# A helical minibinder against a von Willebrand factor type A domain protein

The starting design is an 80-residue minibinder that lays its first two helices against loops and a helical edge of its target, a von Willebrand factor type A domain protein from Prevotellaceae.

Target sequence: MTTEGQEKTTTLWVLLDVSNCMRGATIESARNVLQQYVLSQLMMSGLKISLITFGNTASLLTDEPSAIEEFQLPEEFTIGGMCNLSDALSLCNNLIAQDDKILLLTKGYTTDSYGNQNHILDNDCHVVMLDSSSNRVPVTLSSYFSGRLKVYNMKEESLKELSVNLKCVIK

Starting design: GLPKEVEGAREVLRKLEEELADTNDPSYKPELEHTWRFYRGAAEEADPENAKYYRQWARDVLALYKEKFGADDEFARRAN

Binder residues Ala9, Val12, His34, Thr35 and Phe38 gather around target Tyr114, while Lys15 and Leu16 cover target Val139. Binder Glu31 hydrogen-bonds to the Val139 backbone and forms a salt bridge with target Arg136. All structures here are computed, and every binding outcome is a prediction drawn from them, not a measurement.

Each variant is compared with its parent, the best design so far.

## 1. Glu5Asp and Glu31Arg

For binding this target, Glu5Asp with Glu31Arg is predicted to be strongly unfavorable. No reliable bound arrangement emerges. Arginine puts a positive charge where Glu31 pairs with target Arg136, so repulsion is plausible, although shortening the peripheral Glu5 may contribute.

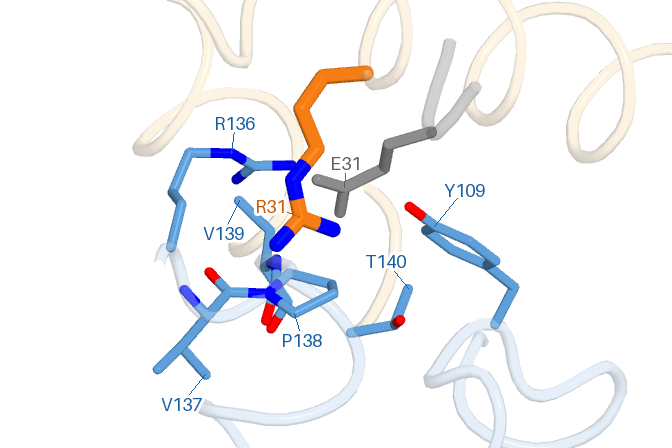
Glu31Arg laid onto the parent's pose, with the old side chain gray, the new one orange, and target residues, including Arg136 and Val139, blue. Each close-up shows one of several predicted models, with close polar atoms joined by dashes; the description keeps to bonds found in a majority of the models.

## 2. Thr35Ile and Ala42Lys

Thr35Ile and Ala42Lys likely make a better binder than the parent. Isoleucine lacks threonine's hydroxyl but still lies against target Tyr114, which now hydrogen-bonds to the backbone at position 35 and to binder His34. A nonpolar side chain may suit the ring, though Lys42, off the interface, could also help. Both edits carry forward.

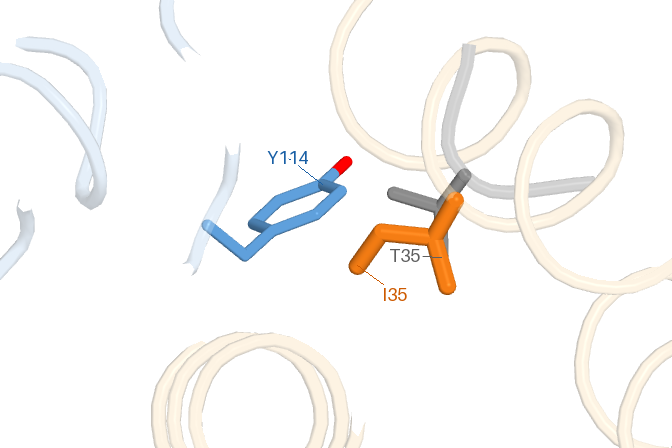
Thr35Ile beside target Tyr114, with the parent laid onto the new pose.

## 3. Glu5Met and Glu19Ile

With Glu5Met and Glu19Ile, the modelled association seems to deteriorate sharply. The binder cannot be placed with confidence. In the parent, Glu5 grazes target Tyr114 and Gly115, and Glu19 forms a salt bridge with target Arg136. Removing that charge pair is one possible cause.

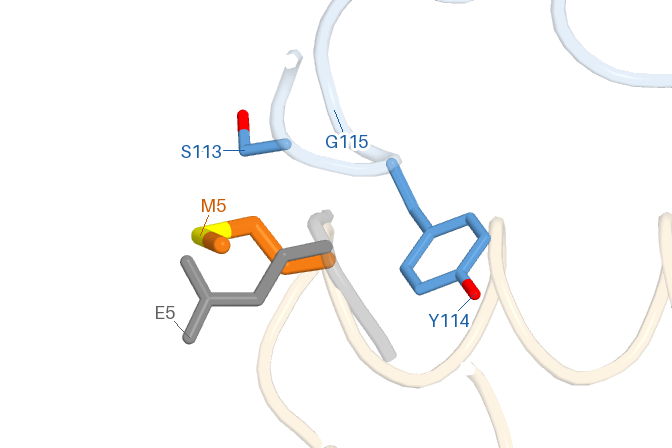
Glu5Met laid onto the parent's pose, near target Ser113, Tyr114 and Gly115.

## 4. Ala9Lys and Leu16Tyr

Were the binder to take on Ala9Lys and Leu16Tyr, the expected result would be a large loss of binding. No convincing complex forms. Ala9 rests against target Tyr114 in the parent, and Leu16 against target Val139; either larger, more polar replacement could disrupt this fit.

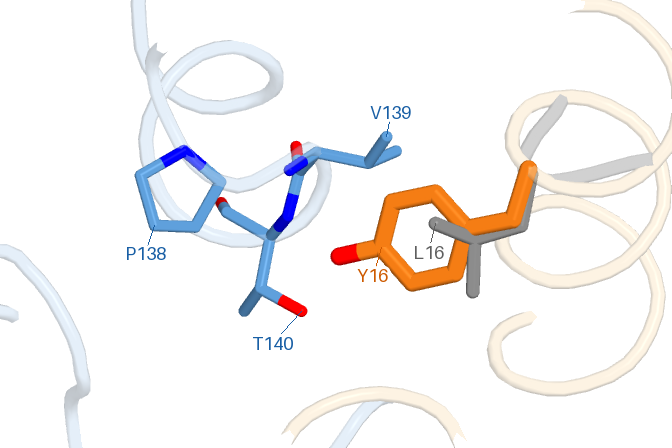
Leu16Tyr laid onto the parent's pose, near target Pro138, Val139 and Thr140.

## 5. Ser27Phe

Benchmarked against the parent, the Ser27Phe variant ranks higher for predicted binding. Serine's hydrogen bonds to target Arg136 give way to a ring lying along Arg136, Val137 and Pro138. Arg136 trades its salt bridges with binder Glu19 and Glu31 for one with Asp25, and Glu31 gains a hydrogen bond to target Thr140. Broader coverage of this loop apparently outweighs the polar contacts lost. The edit is kept.

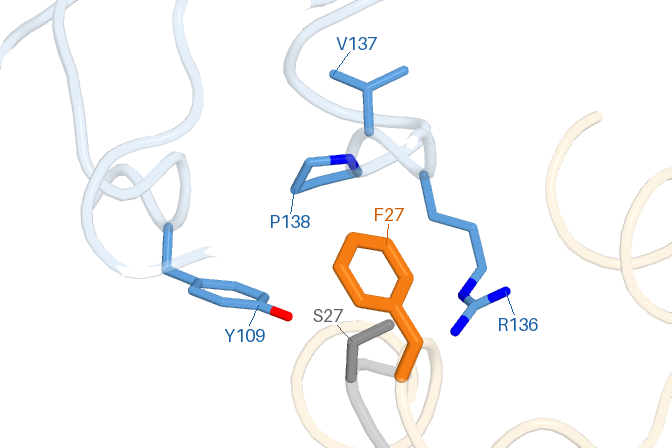
Ser27Phe with target Tyr109, Arg136, Val137 and Pro138.

## 6. Phe27Ser and Asn50Asp

Against the parent, Phe27Ser with Asn50Asp likely loses on modelled binding. Serine recovers its hydrogen bonds to target Arg136, and the earlier salt bridges return, but the ring's packing disappears. Position 50 has no lasting target contact, so the reversion is the likelier cause.

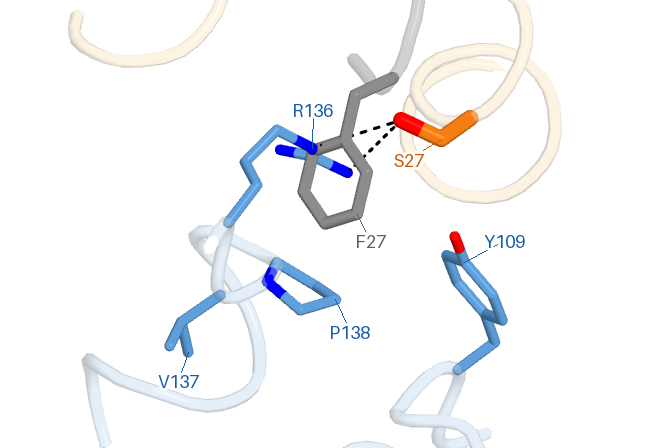
Phe27Ser with target Tyr109, Arg136, Val137 and Pro138.

## 7. Glu5Ala and Pro30Leu

The prediction for Glu5Ala with Pro30Leu is unfavorable. Binder Pro30 sits against target Tyr109, which leucine only brushes. Alanine retains just a faint contact with target Gly115, whereas Glu5 also skims Ser113 and Tyr114. Either loss could matter.

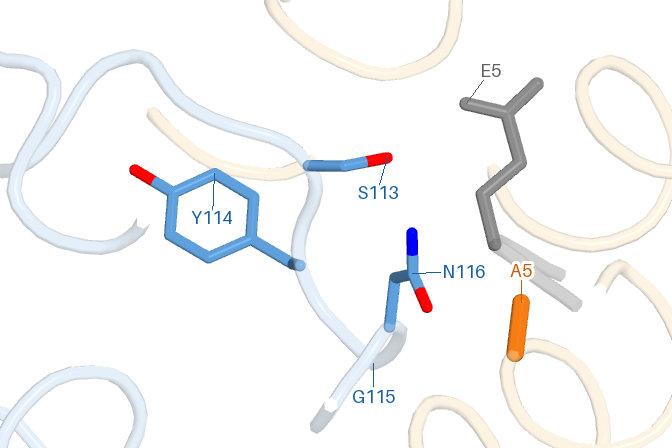
Glu5Ala near target Ser113, Tyr114, Gly115 and Asn116.

## 8. Ala9Met and Glu19Asp

Ala9Met and Glu19Asp are predicted to make a poorer binder than the parent. Methionine gives up alanine's contact with target Tyr114 and merely grazes Asn116, while binder His34 loses its hydrogen bond to Tyr114. Position 19 stays marginal to target Val139. Together with the lysine variant, this suggests limited room at position 9, though neither isolates it.

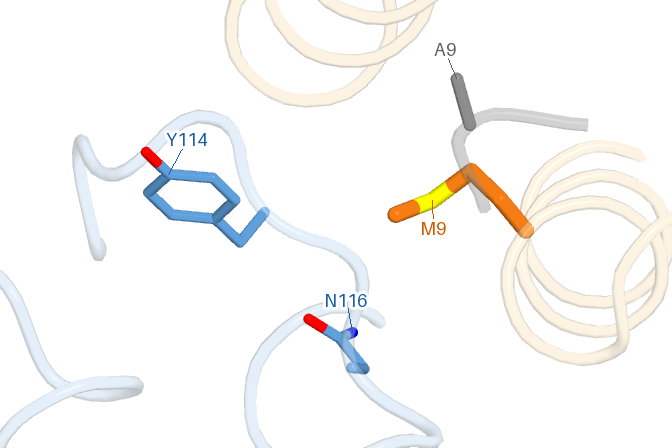
Ala9Met with target Tyr114 and Asn116.

## 9. Val12Phe and Phe27Leu

With Val12Phe and Phe27Leu, the computed association seems to deteriorate severely. The binder's placement becomes uncertain. Phenylalanine may crowd the space that Val12 fills against target Tyr114 and Thr140, while leucine may cover the target's Arg136 loop less well than Phe27.

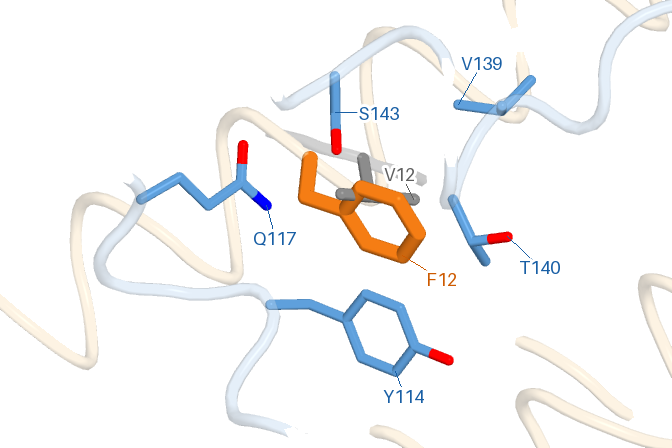
Val12Phe with target Tyr114, Gln117, Val139, Thr140 and Ser143.

## 10. Gly8Arg and Lys15Leu

Were the binder to adopt Gly8Arg and Lys15Leu, the predicted result would be improved binding. Glycine scarcely reaches the target, whereas arginine lies against Tyr114 and Tyr144 and hydrogen-bonds to Ser143 and the Thr140 backbone. Leu15 keeps lysine's contact with target Val139, now with a wholly nonpolar side chain. Either edit may account for the gain, which comes despite binder Ile35 easing away from Tyr114. Both are retained.

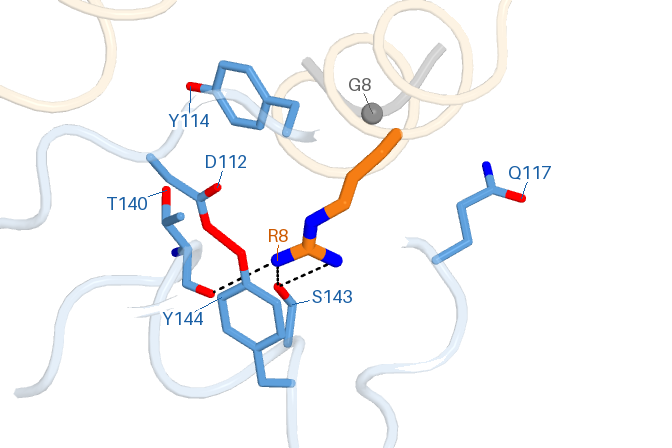
Gly8Arg with target Tyr114, Thr140, Ser143 and Tyr144.

## 11. Trp57Tyr

Compared with the parent, the Trp57Tyr variant ranks far lower for predicted binding. No dependable pose is found, yet Trp57, in the third helix, makes no steady contact with the target. The interface does not explain this; tryptophan may support the binder's fold.

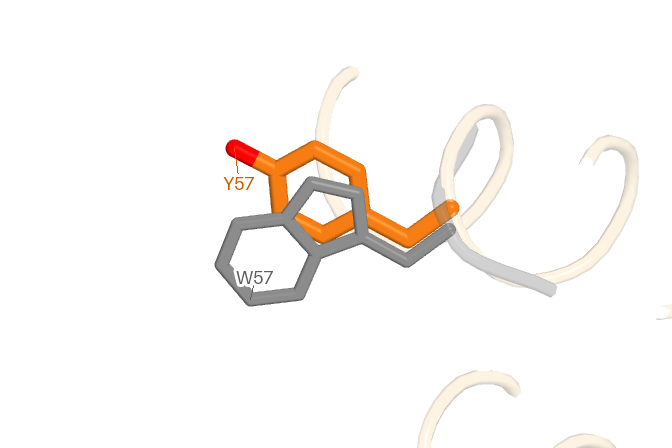
Trp57Tyr laid onto the parent's pose, with no target residue close enough to draw.

## 12. Glu31Tyr and Ile35Val

Against the parent, Glu31Tyr with Ile35Val is expected to lose heavily on binding. The complex is no longer well defined. Glu31 touches target Pro138 and Val139 and hydrogen-bonds to Thr140 and the backbones of Val139 and Thr140, a network that tyrosine probably cannot reproduce. Ile35 by now only skims target Tyr114, making its shortening the weaker suspect.

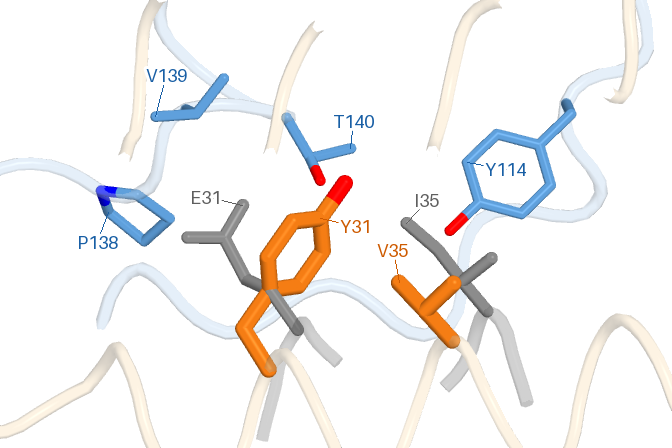
Glu31Tyr and Ile35Val laid onto the parent's pose, with target Tyr114, Pro138, Val139 and Thr140.

## 13. Asp22Asn and Tyr39Phe

For this target, Asp22Asn with Tyr39Phe is computed to be favorable. Neither position holds a lasting target contact before or after, so contacts leave the gain unexplained. Removing a charge and a hydroxyl may act within the binder. Both edits pass into the parent.

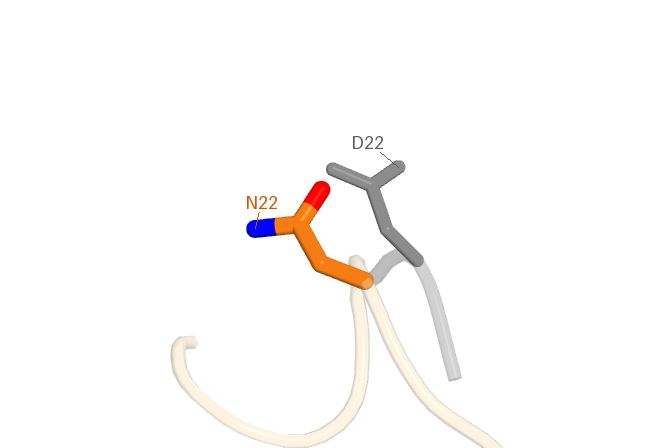
Asp22Asn, with no target residue near enough to draw.

## 14. Leu16Met and Pro30Lys

Leu16Met and Pro30Lys are expected to give a poorer binder than the parent. Methionine keeps leucine's contact with target Val139, and lysine reaches target Tyr109, which Pro30 no longer touches. Elsewhere, binder Arg8 and Tyr28 gain contacts, but Lys4 loses its hold on target Gln117. That loss, or the more flexible replacements, may outweigh the additions.

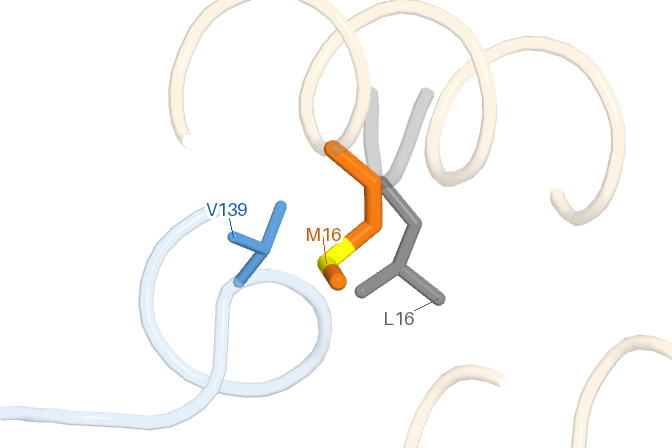
Leu16Met beside target Val139.

## 15. Phe27Ser

With Phe27Ser alone, the modelled association seems to deteriorate greatly. Serine again hydrogen-bonds to target Arg136, but the packing along Arg136, Val137 and Pro138 vanishes. So do binder Asp25's salt bridge with Arg136 and a hydrogen bond from Glu31 to target Thr140. This isolated reversion supports the inference that the loop prefers a broad ring to a small polar group.

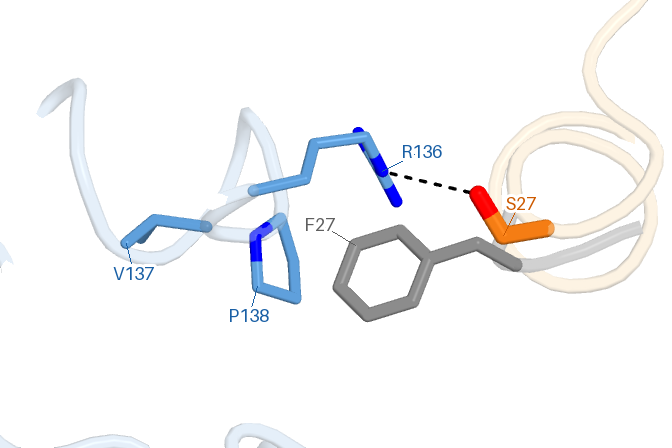
Phe27Ser with target Arg136, Val137 and Pro138.

## 16. Lys4Arg and Glu31Val

Were the binder to take on Lys4Arg and Glu31Val, the predicted result would be a severe loss of binding. No trustworthy bound structure results. Arginine preserves the charge of Lys4, which contacts target Gln117, whereas valine's side chain cannot make Glu31's hydrogen bonds to target Val139 and Thr140. The missing carboxylate is the more probable cause.

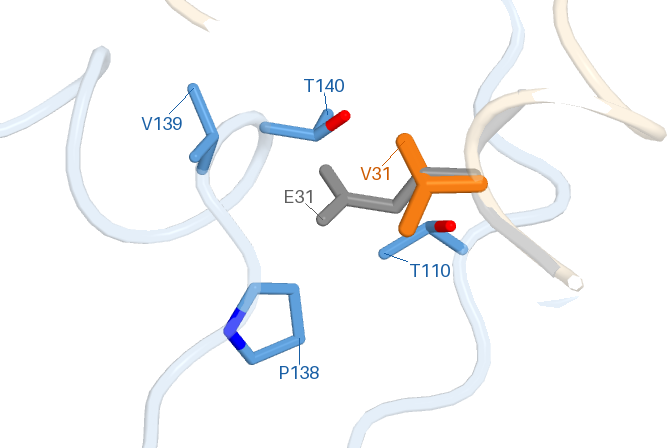
Glu31Val laid onto the parent's pose, near target Thr110, Pro138, Val139 and Thr140.

## The final design and what the target wants

The best design is variant 13, which carries Gly8Arg, Lys15Leu, Asp22Asn, Ser27Phe, Thr35Ile, Tyr39Phe and Ala42Lys. It is predicted to bind far better than the starting design, with a confidently modelled interface.

Final design: GLPKEVERAREVLRLLEEELANTNDPFYKPELEHIWRFFRGKAEEADPENAKYYRQWARDVLALYKEKFGADDEFARRAN

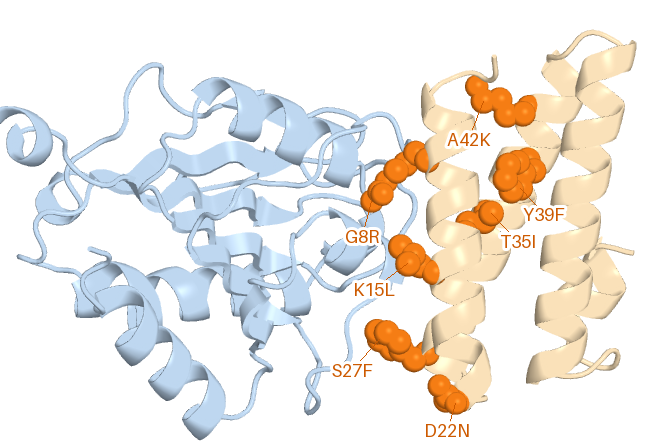
The final complex, with the target pale blue, the binder pale orange, and side chains that differ from the start as orange spheres.

The predictions favor a binder that surrounds target Tyr114 and covers the stretch from Arg136 to Thr140. The clearest preference is for phenylalanine at binder position 27, with Asp25 nearby to pair with Arg136. Glutamate appears best at 31, where it can accept hydrogen bonds at the start of a target helix, although it is never edited alone.

Around Tyr114, the favored binder has compact Ala9 and Val12, the rings of His34 and Phe38, and a long Arg8 reaching target Ser143 and Tyr144. Nonpolar leucines at 15 and 16 meet target Val139.

The predictions argue against serine at 27 and tyrosine in place of Trp57, even though the latter lies off the interface. With less certainty, because the edits come in pairs, they also disfavor removing Glu31, enlarging positions 9 or 12, and the tested replacements of Glu5, Leu16, Glu19 and Pro30.